# Reading a nanobody interface on a bacterial acetyltransferase

The target, a bacterial acetyltransferase: MGPGAIVTVMKLVGTRPIHTDRLVLRRWSVDDAQQMYDNLASDTEATRFVTWPPHPNVDATRLLLTGWVRGYDDPATFNWAVWLDEVIIGQIAVVDVDTRVNLAELGYCLGKRWWNHGYATETVKAVMSYLLDTAQVNKVEARHDPANIASGRVMENAGMVIEGLRRACVMDSCGPRDSQYHGLLRSEWRGQQADD

The starting nanobody: QVQLQESGGGLVQAGGSLRLSCTASGRTSSIKLMGWFRQAPGKEREFVATVTSSGTITDYADSVKGRFTISRDNAKNTVYLQMNSLKPEDTAVYYCAADSLFAGPTEQFYRYWGQGTQVTVSS

Computed backbone of the complex, before any changes:
Amino acid sequence: MGPGAIVTVMKLVGTRPIHTDRLVLRRWSVDDAQQMYDNLASDTEATRFVTWPPHPNVDATRLLLTGWVRGYDDPATFNWAVWLDEVIIGQIAVVDVDTRVNLAELGYCLGKRWWNHGYATETVKAVMSYLLDTAQVNKVEARHDPANIASGRVMENAGMVIEGLRRACVMDSCGPRDSQYHGLLRSEWRGQQADD
Amino acid sequence: QVQLQESGGGLVQAGGSLRLSCTASGRTSSIKLMGWFRQAPGKEREFVATVTSSGTITDYADSVKGRFTISRDNAKNTVYLQMNSLKPEDTAVYYCAADSLFAGPTEQFYRYWGQGTQVTVSS
């Protein structure tokens, strides 16, 4: 038997504001629909590696946000708008959970205009710290299309460890696709913090 | 991961009723929202109904309000669609969908999908 992390129960702290050096991560509001549409949801390149097409109009975005706002009544909801000053530049959320091992999977997307500035890494680091420390999640996981090299670098720069390629494990419009997995255990994250 | 399995489709005369079921398996604790979409031949897939994991919040397409009822059995991880007063226009493949966020009526944001069940309403 190898050493195992003590599995804690996730604390249901929900989506609380997170401040970073440059960004504010906070709950979505229906009033955010125009910015989300303009900056993220209508962008064909920003959505290239997601499994769904860009939003056709702002009304589609407003309907989605109406649903997401209702979701904040659930304390297990983790879904942030990413703000740079007064501009919404992206989204990060917990998109899957395994309560048996206290694992949370992240998904994120930034608008193309804000790529290559370190914002994605800054966002992912902040949410991982919140989940591992405040919510006491035991493991954070994320996945990306193997062709999406930039997402892989973001995950590694945020401190995640490459865990493997899973073949034909997700569905998109062109059929089953491979997915590259990264993860970070709470114990590994604590080791990374001690280096500071 | 979550797997969804629909059942209960079939052939029914106009004015009749059917009950569809969708059972979720796998990492079901991550599901916040389950619902139904449908696709008639040659048409785009359209929203029918959703229910939250708590069972307390439901939403319906205008075309089915008053005729269809969505409900949830949390112990069985199963969502039901009771379809009454069926019309030929309700003929479609009905798809179960689920999401770990609250996607609402917008199909493109649902993370998990079933394979569909055929409902045919004859006049």

The site spans a helical stretch of the target (A60 to D73), strand residues including N79 and A93 to D98, and loop residues such as L12, W52, D74, A76 and T99. Numbering is sequential along each chain, with no antibody scheme.

Every structure and outcome here is a computational prediction, not a laboratory measurement. Each mutant carries substitutions in the nanobody and is compared with the parent sequence, the best design up to that point. The starting nanobody cannot be placed reliably on the target.

## The CDR3 and CDR1 loops

Problem: What does a larger, branched side chain do in CDR3, with A103→I?

Solution: The mutant scores below the parent sequence. Neither has a dependable binding position, so no contact can be blamed.

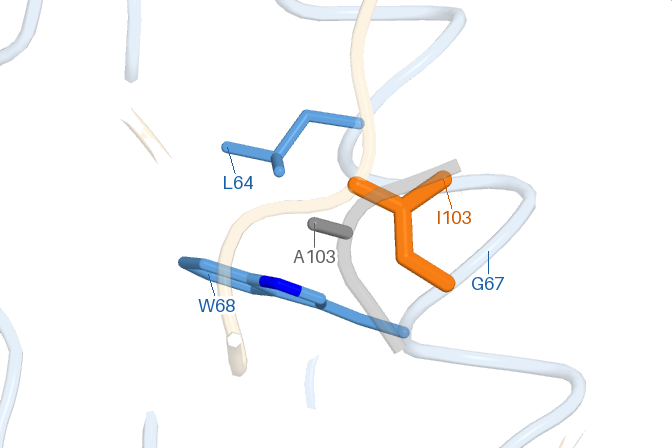
A103→I near target L64, G67 and W68, with the old side chain gray, the new one orange and target residues blue. Each close-up shows one of several predicted models, with close polar atoms joined by dashes; the text follows the consensus of the predictions, so the two can differ.

Problem: Y112→I trades an aromatic ring at the end of CDR3 for an aliphatic group. How does it fare?

Solution: Predicted binding is weaker. The placement stays uncertain, leaving the cause open.

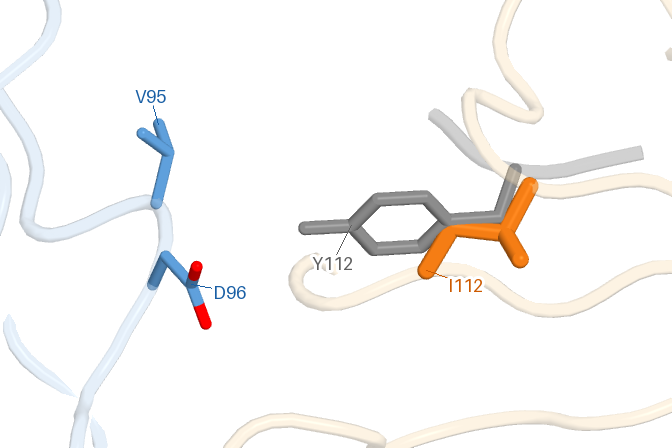
Y112→I beside target V95 and D96.

Problem: In CDR1, S30→N replaces a hydroxyl with a larger amide. What follows?

Solution: It underperforms in silico. Both groups can hydrogen bond, but no partner can be assigned to either.

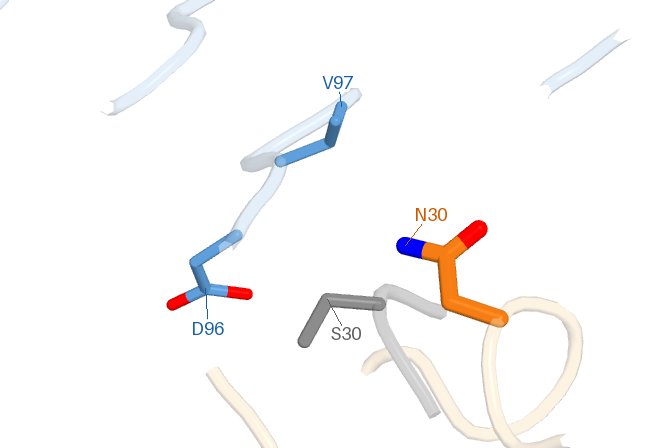
S30→N with target D96 and V97.

Problem: What if position 112 keeps its ring and loses only the hydroxyl, as in Y112→F?

Solution: This is predicted to be harmful, again without a settled complex. A ring alone apparently cannot stand in for tyrosine.

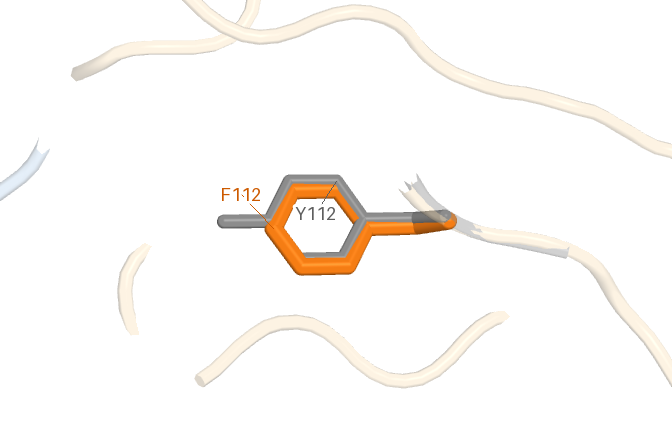
Y112→F, with the old binder overlaid on the new pose and no target residue close enough to draw.

Problem: R111→N puts a short, neutral amide in place of a positive charge in CDR3. What is the effect?

Solution: It scores below the parent sequence, with no trustworthy contacts to explain why.

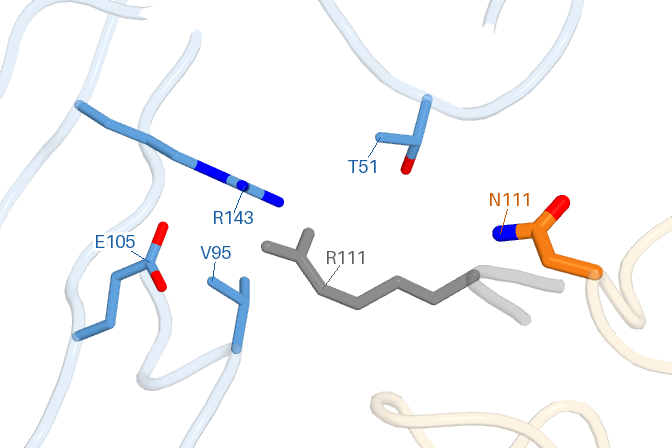
R111→N amid target T51, V95, E105 and R143.

Problem: Does it matter where a CDR3 side chain branches, as in L101→I?

Solution: Predicted binding weakens, and the docking remains unresolved. The two residues are isomers, so shape or backbone preference is the likely cause.

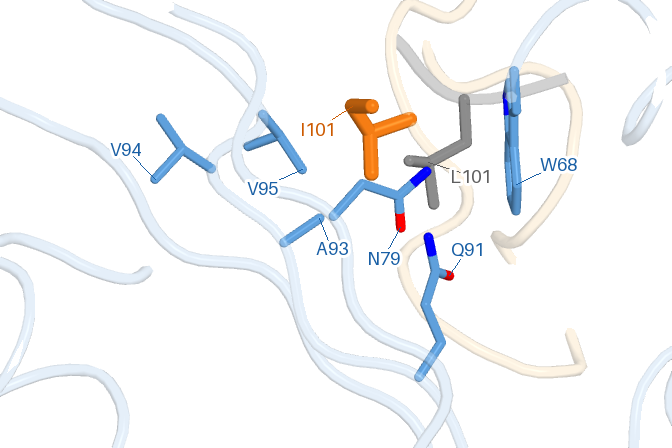
L101→I near target W68, N79 and A93, with the old binder overlaid on the new pose.

Problem: S29→T adds a methyl group in CDR1. How does the mutant compare?

Solution: It underperforms in silico. The nanobody's position is too uncertain to show what the methyl meets.

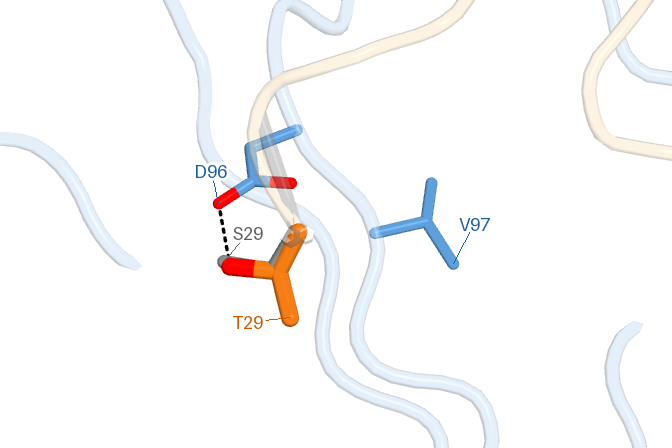
S29→T by target D96 and V97, with the old binder overlaid on the new pose.

Problem: What happens when Y112→P constrains the CDR3 backbone?

Solution: Predicted binding is weaker, and still no clear interface emerges. Tyrosine beats isoleucine, phenylalanine and proline here, perhaps because it supports the loop itself.

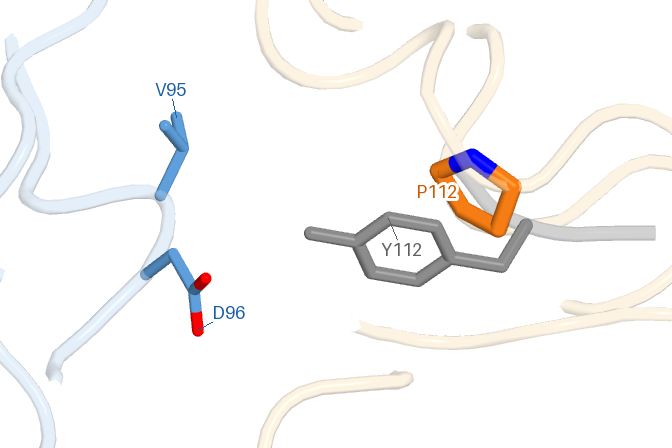
Y112→P next to target V95 and D96.

Problem: How does CDR3 respond to the larger polar side chain of S100→N?

Solution: The substitution is predicted to be harmless, scoring about level and leaving the placement unsettled. The parent sequence keeps serine.

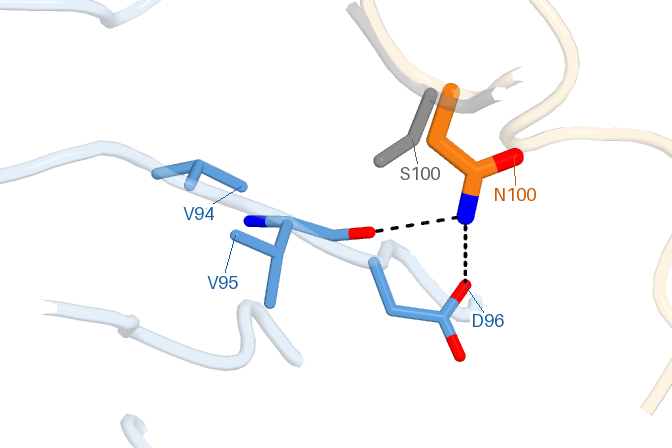
S100→N alongside target V94, V95 and D96.

Problem: R111→Q swaps arginine for an amide one carbon longer than asparagine. What results?

Solution: The mutant scores above the parent sequence and takes its place. The nanobody now has a defined position, with Q111 just grazing target V95. So faint a contact hardly explains the gain. Nor does removing the charge alone, since asparagine does that too, so side-chain length or shape probably matters.

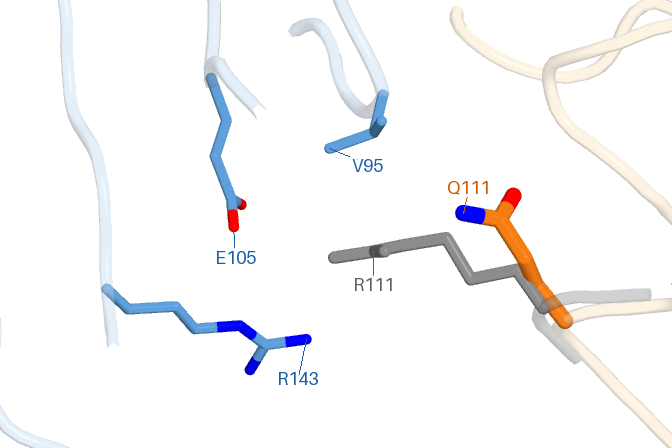
R111→Q with target V95, E105 and R143.

## Across the three loops

Problem: What does a long, positive side chain do in CDR2, with S53→R?

Solution: It is predicted to be harmful. S53 brushes target D74, which might seem a natural partner for arginine, yet the mutant loses its reliable placement. A nearby opposite charge does not guarantee a salt bridge.

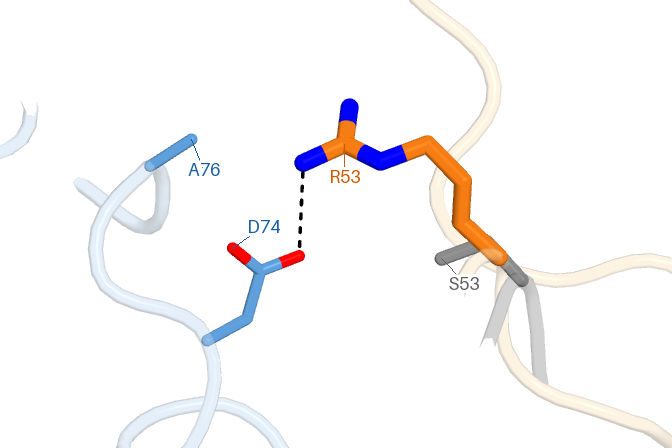
S53→R near target D74 and A76.

Problem: How does S53→R fare together with S29→F in CDR1 and F102→Y in CDR3?

Solution: The combination outperforms in silico and becomes the parent sequence. Where S29 only skims target V97 and T99, F29 rests against both and reaches L12 and A76, a largely nonpolar patch suited to a ring. R53 now forms a salt bridge with target D74. Y102 keeps phenylalanine's contacts with target G67 and G71, adding packing and a backbone-to-backbone hydrogen bond with W68.

Elsewhere, binder S30 trades packing against target V97 for a hydrogen bond to its backbone, and binder F109 meets target W52. Binder R27 gives up its packing against target D96 and its salt bridge to E141. No single substitution can take the credit, though arginine's poor showing alone suggests that it depends on the accompanying changes.

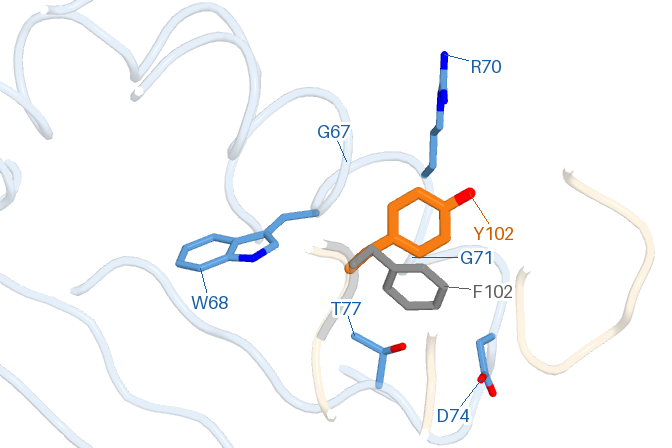
F102→Y among target G67, W68, R70 and G71.

Problem: What comes of combining R27→Y and K32→R in CDR1 with Y102→I in CDR3?

Solution: Predicted binding is far weaker, and the complex is no longer well defined. In the parent sequence, R27 forms salt bridges with target D96 and D98, K32 lies against target A76, and Y102 covers target G67, W68 and G71. Tyrosine cannot replace the charge pairing, and isoleucine lacks a flat face for the helix. Either could contribute, as could the bulkier R32, but this mutant cannot separate them.

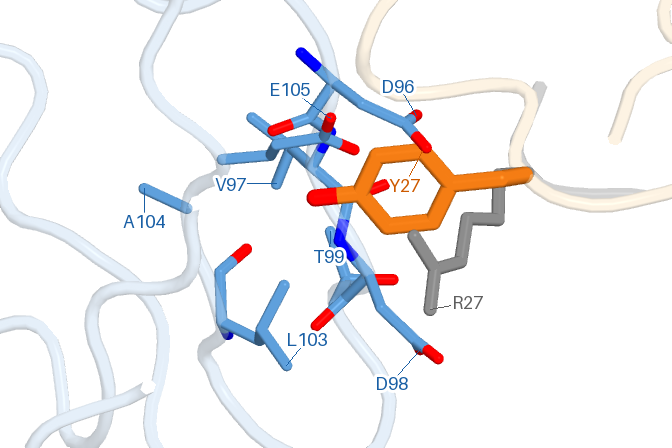
R27→Y near target D96, V97 and D98, with the mutant overlaid on the earlier design's pose.

## The CDR2 loop

Problem: T52→S removes a single methyl group. How much can that matter?

Solution: The mutant scores far above the parent sequence and is carried forward. Neither residue touches the target consistently, so contacts do not explain the jump. Serine may let CDR2 settle more favorably next to R53.

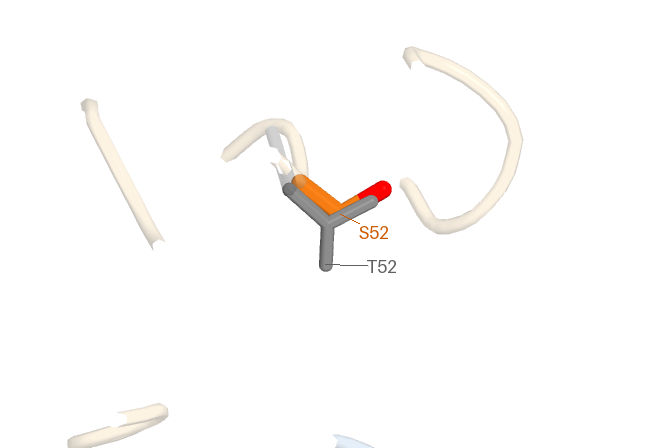
T52→S, with no target residue close enough to draw.

Problem: Further along CDR2, what is the effect of T58→P?

Solution: Predicted binding is weaker. Threonine's light touch on target R70 disappears. Proline also removes a backbone hydrogen-bond donor and may distort this stretch of the nanobody.

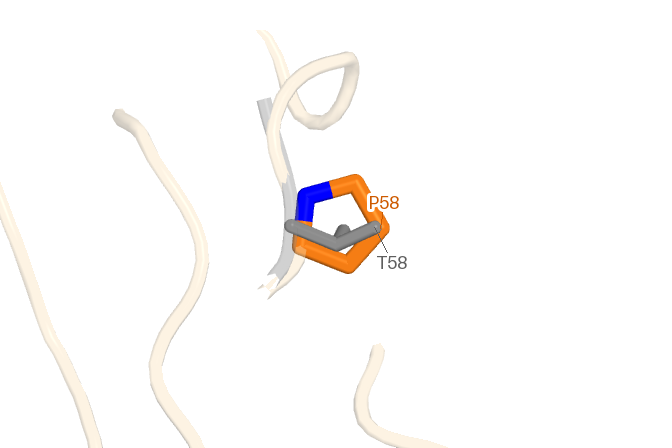
T58→P, shown without target residues because none is near enough.

## CDR3 and the target helix

Problem: Y102→F restores the starting residue in a changed background. How does it compare?

Solution: It is predicted to be helpful and joins the parent sequence. Both rings lie over target G67 and G71, whose lack of side chains leaves a flat stretch of helix, and both residues keep the backbone hydrogen bond with target W68. Phenylalanine also leans on target R70. The hydroxyl thus seems dispensable, and tyrosine may not have driven the earlier combination's gain.

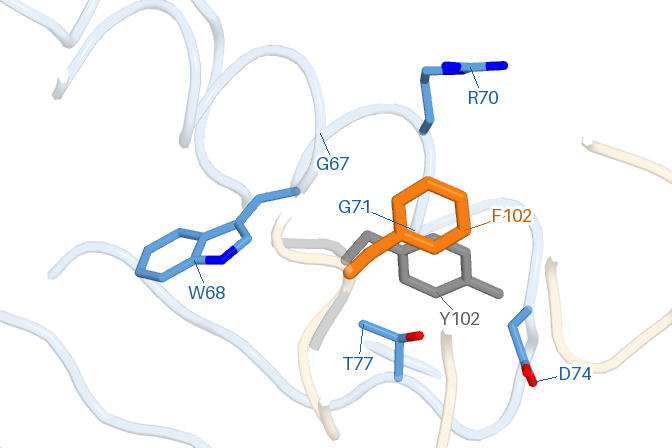
Y102→F with target G67, W68, R70 and G71.

Problem: Next door, A103→Q introduces a long polar side chain. What happens?

Solution: The mutant underperforms in silico by a wide margin. A103 makes only glancing contact with target L64, whereas Q103 presses against target L63 and hydrogen bonds to its backbone. However, the nanobody binds in a different pose, so these new contacts may come at the expense of the overall fit. Isoleucine also scores below alanine in the starting design, suggesting little room here.

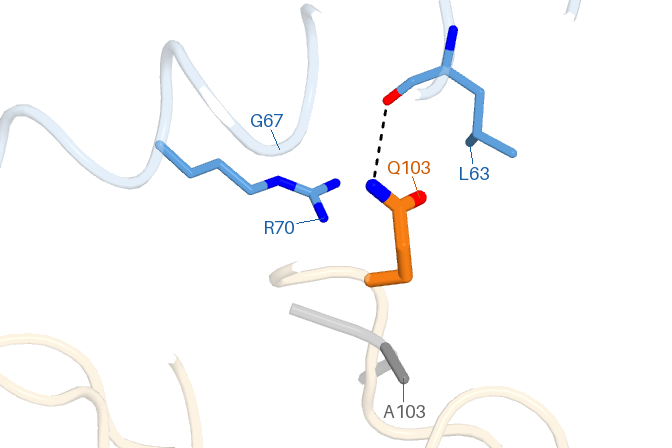
A103→Q near target L63, G67 and R70, with the old binder overlaid on the new pose.

## The whole interface

The best design carries S29→F, T52→S, S53→R and R111→Q. It scores far above the start, and its interface is predicted with confidence.

Its sequence is: QVQLQESGGGLVQAGGSLRLSCTASGRTFSIKLMGWFRQAPGKEREFVATVSRSGTITDYADSVKGRFTISRDNAKNTVYLQMNSLKPEDTAVYYCAADSLFAGPTEQFYQYWGQGTQVTVSS

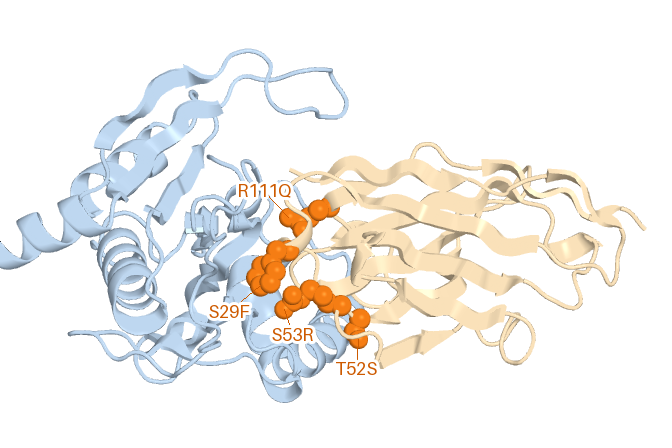
The final complex, with the target pale blue, the binder pale orange and side chains that differ from the start as orange spheres.

The predictions favor a nonpolar CDR3 surface along the target helix. Binder L101 fits against target W68, N79 and A93, while F102 covers G67, R70 and G71, and both hydrogen bond to W68 through their backbones. Binder P105, Q108 and F109 extend this surface to target L63, P53, and H55 with L64, respectively. In CDR1, the favored design sets an aromatic residue at 29 against target L12, A76, V97 and T99.

Complementary polar groups complete the modelled interface. Binder R27 pairs with target D96 and D98, R53 with target D74, and D59 with target R70. Binder S30 hydrogen bonds to target D96 and V97, and K32 lies against target D74 and A76. Several of these roles rest on the structure alone, without an isolating mutant.

At positions with little direct contact, the predictions favor serine at 52, glutamine at 111 and tyrosine at 112. They argue against bulk at 103, isoleucine at 101, proline at 58, and introducing arginine at 53 without supporting changes.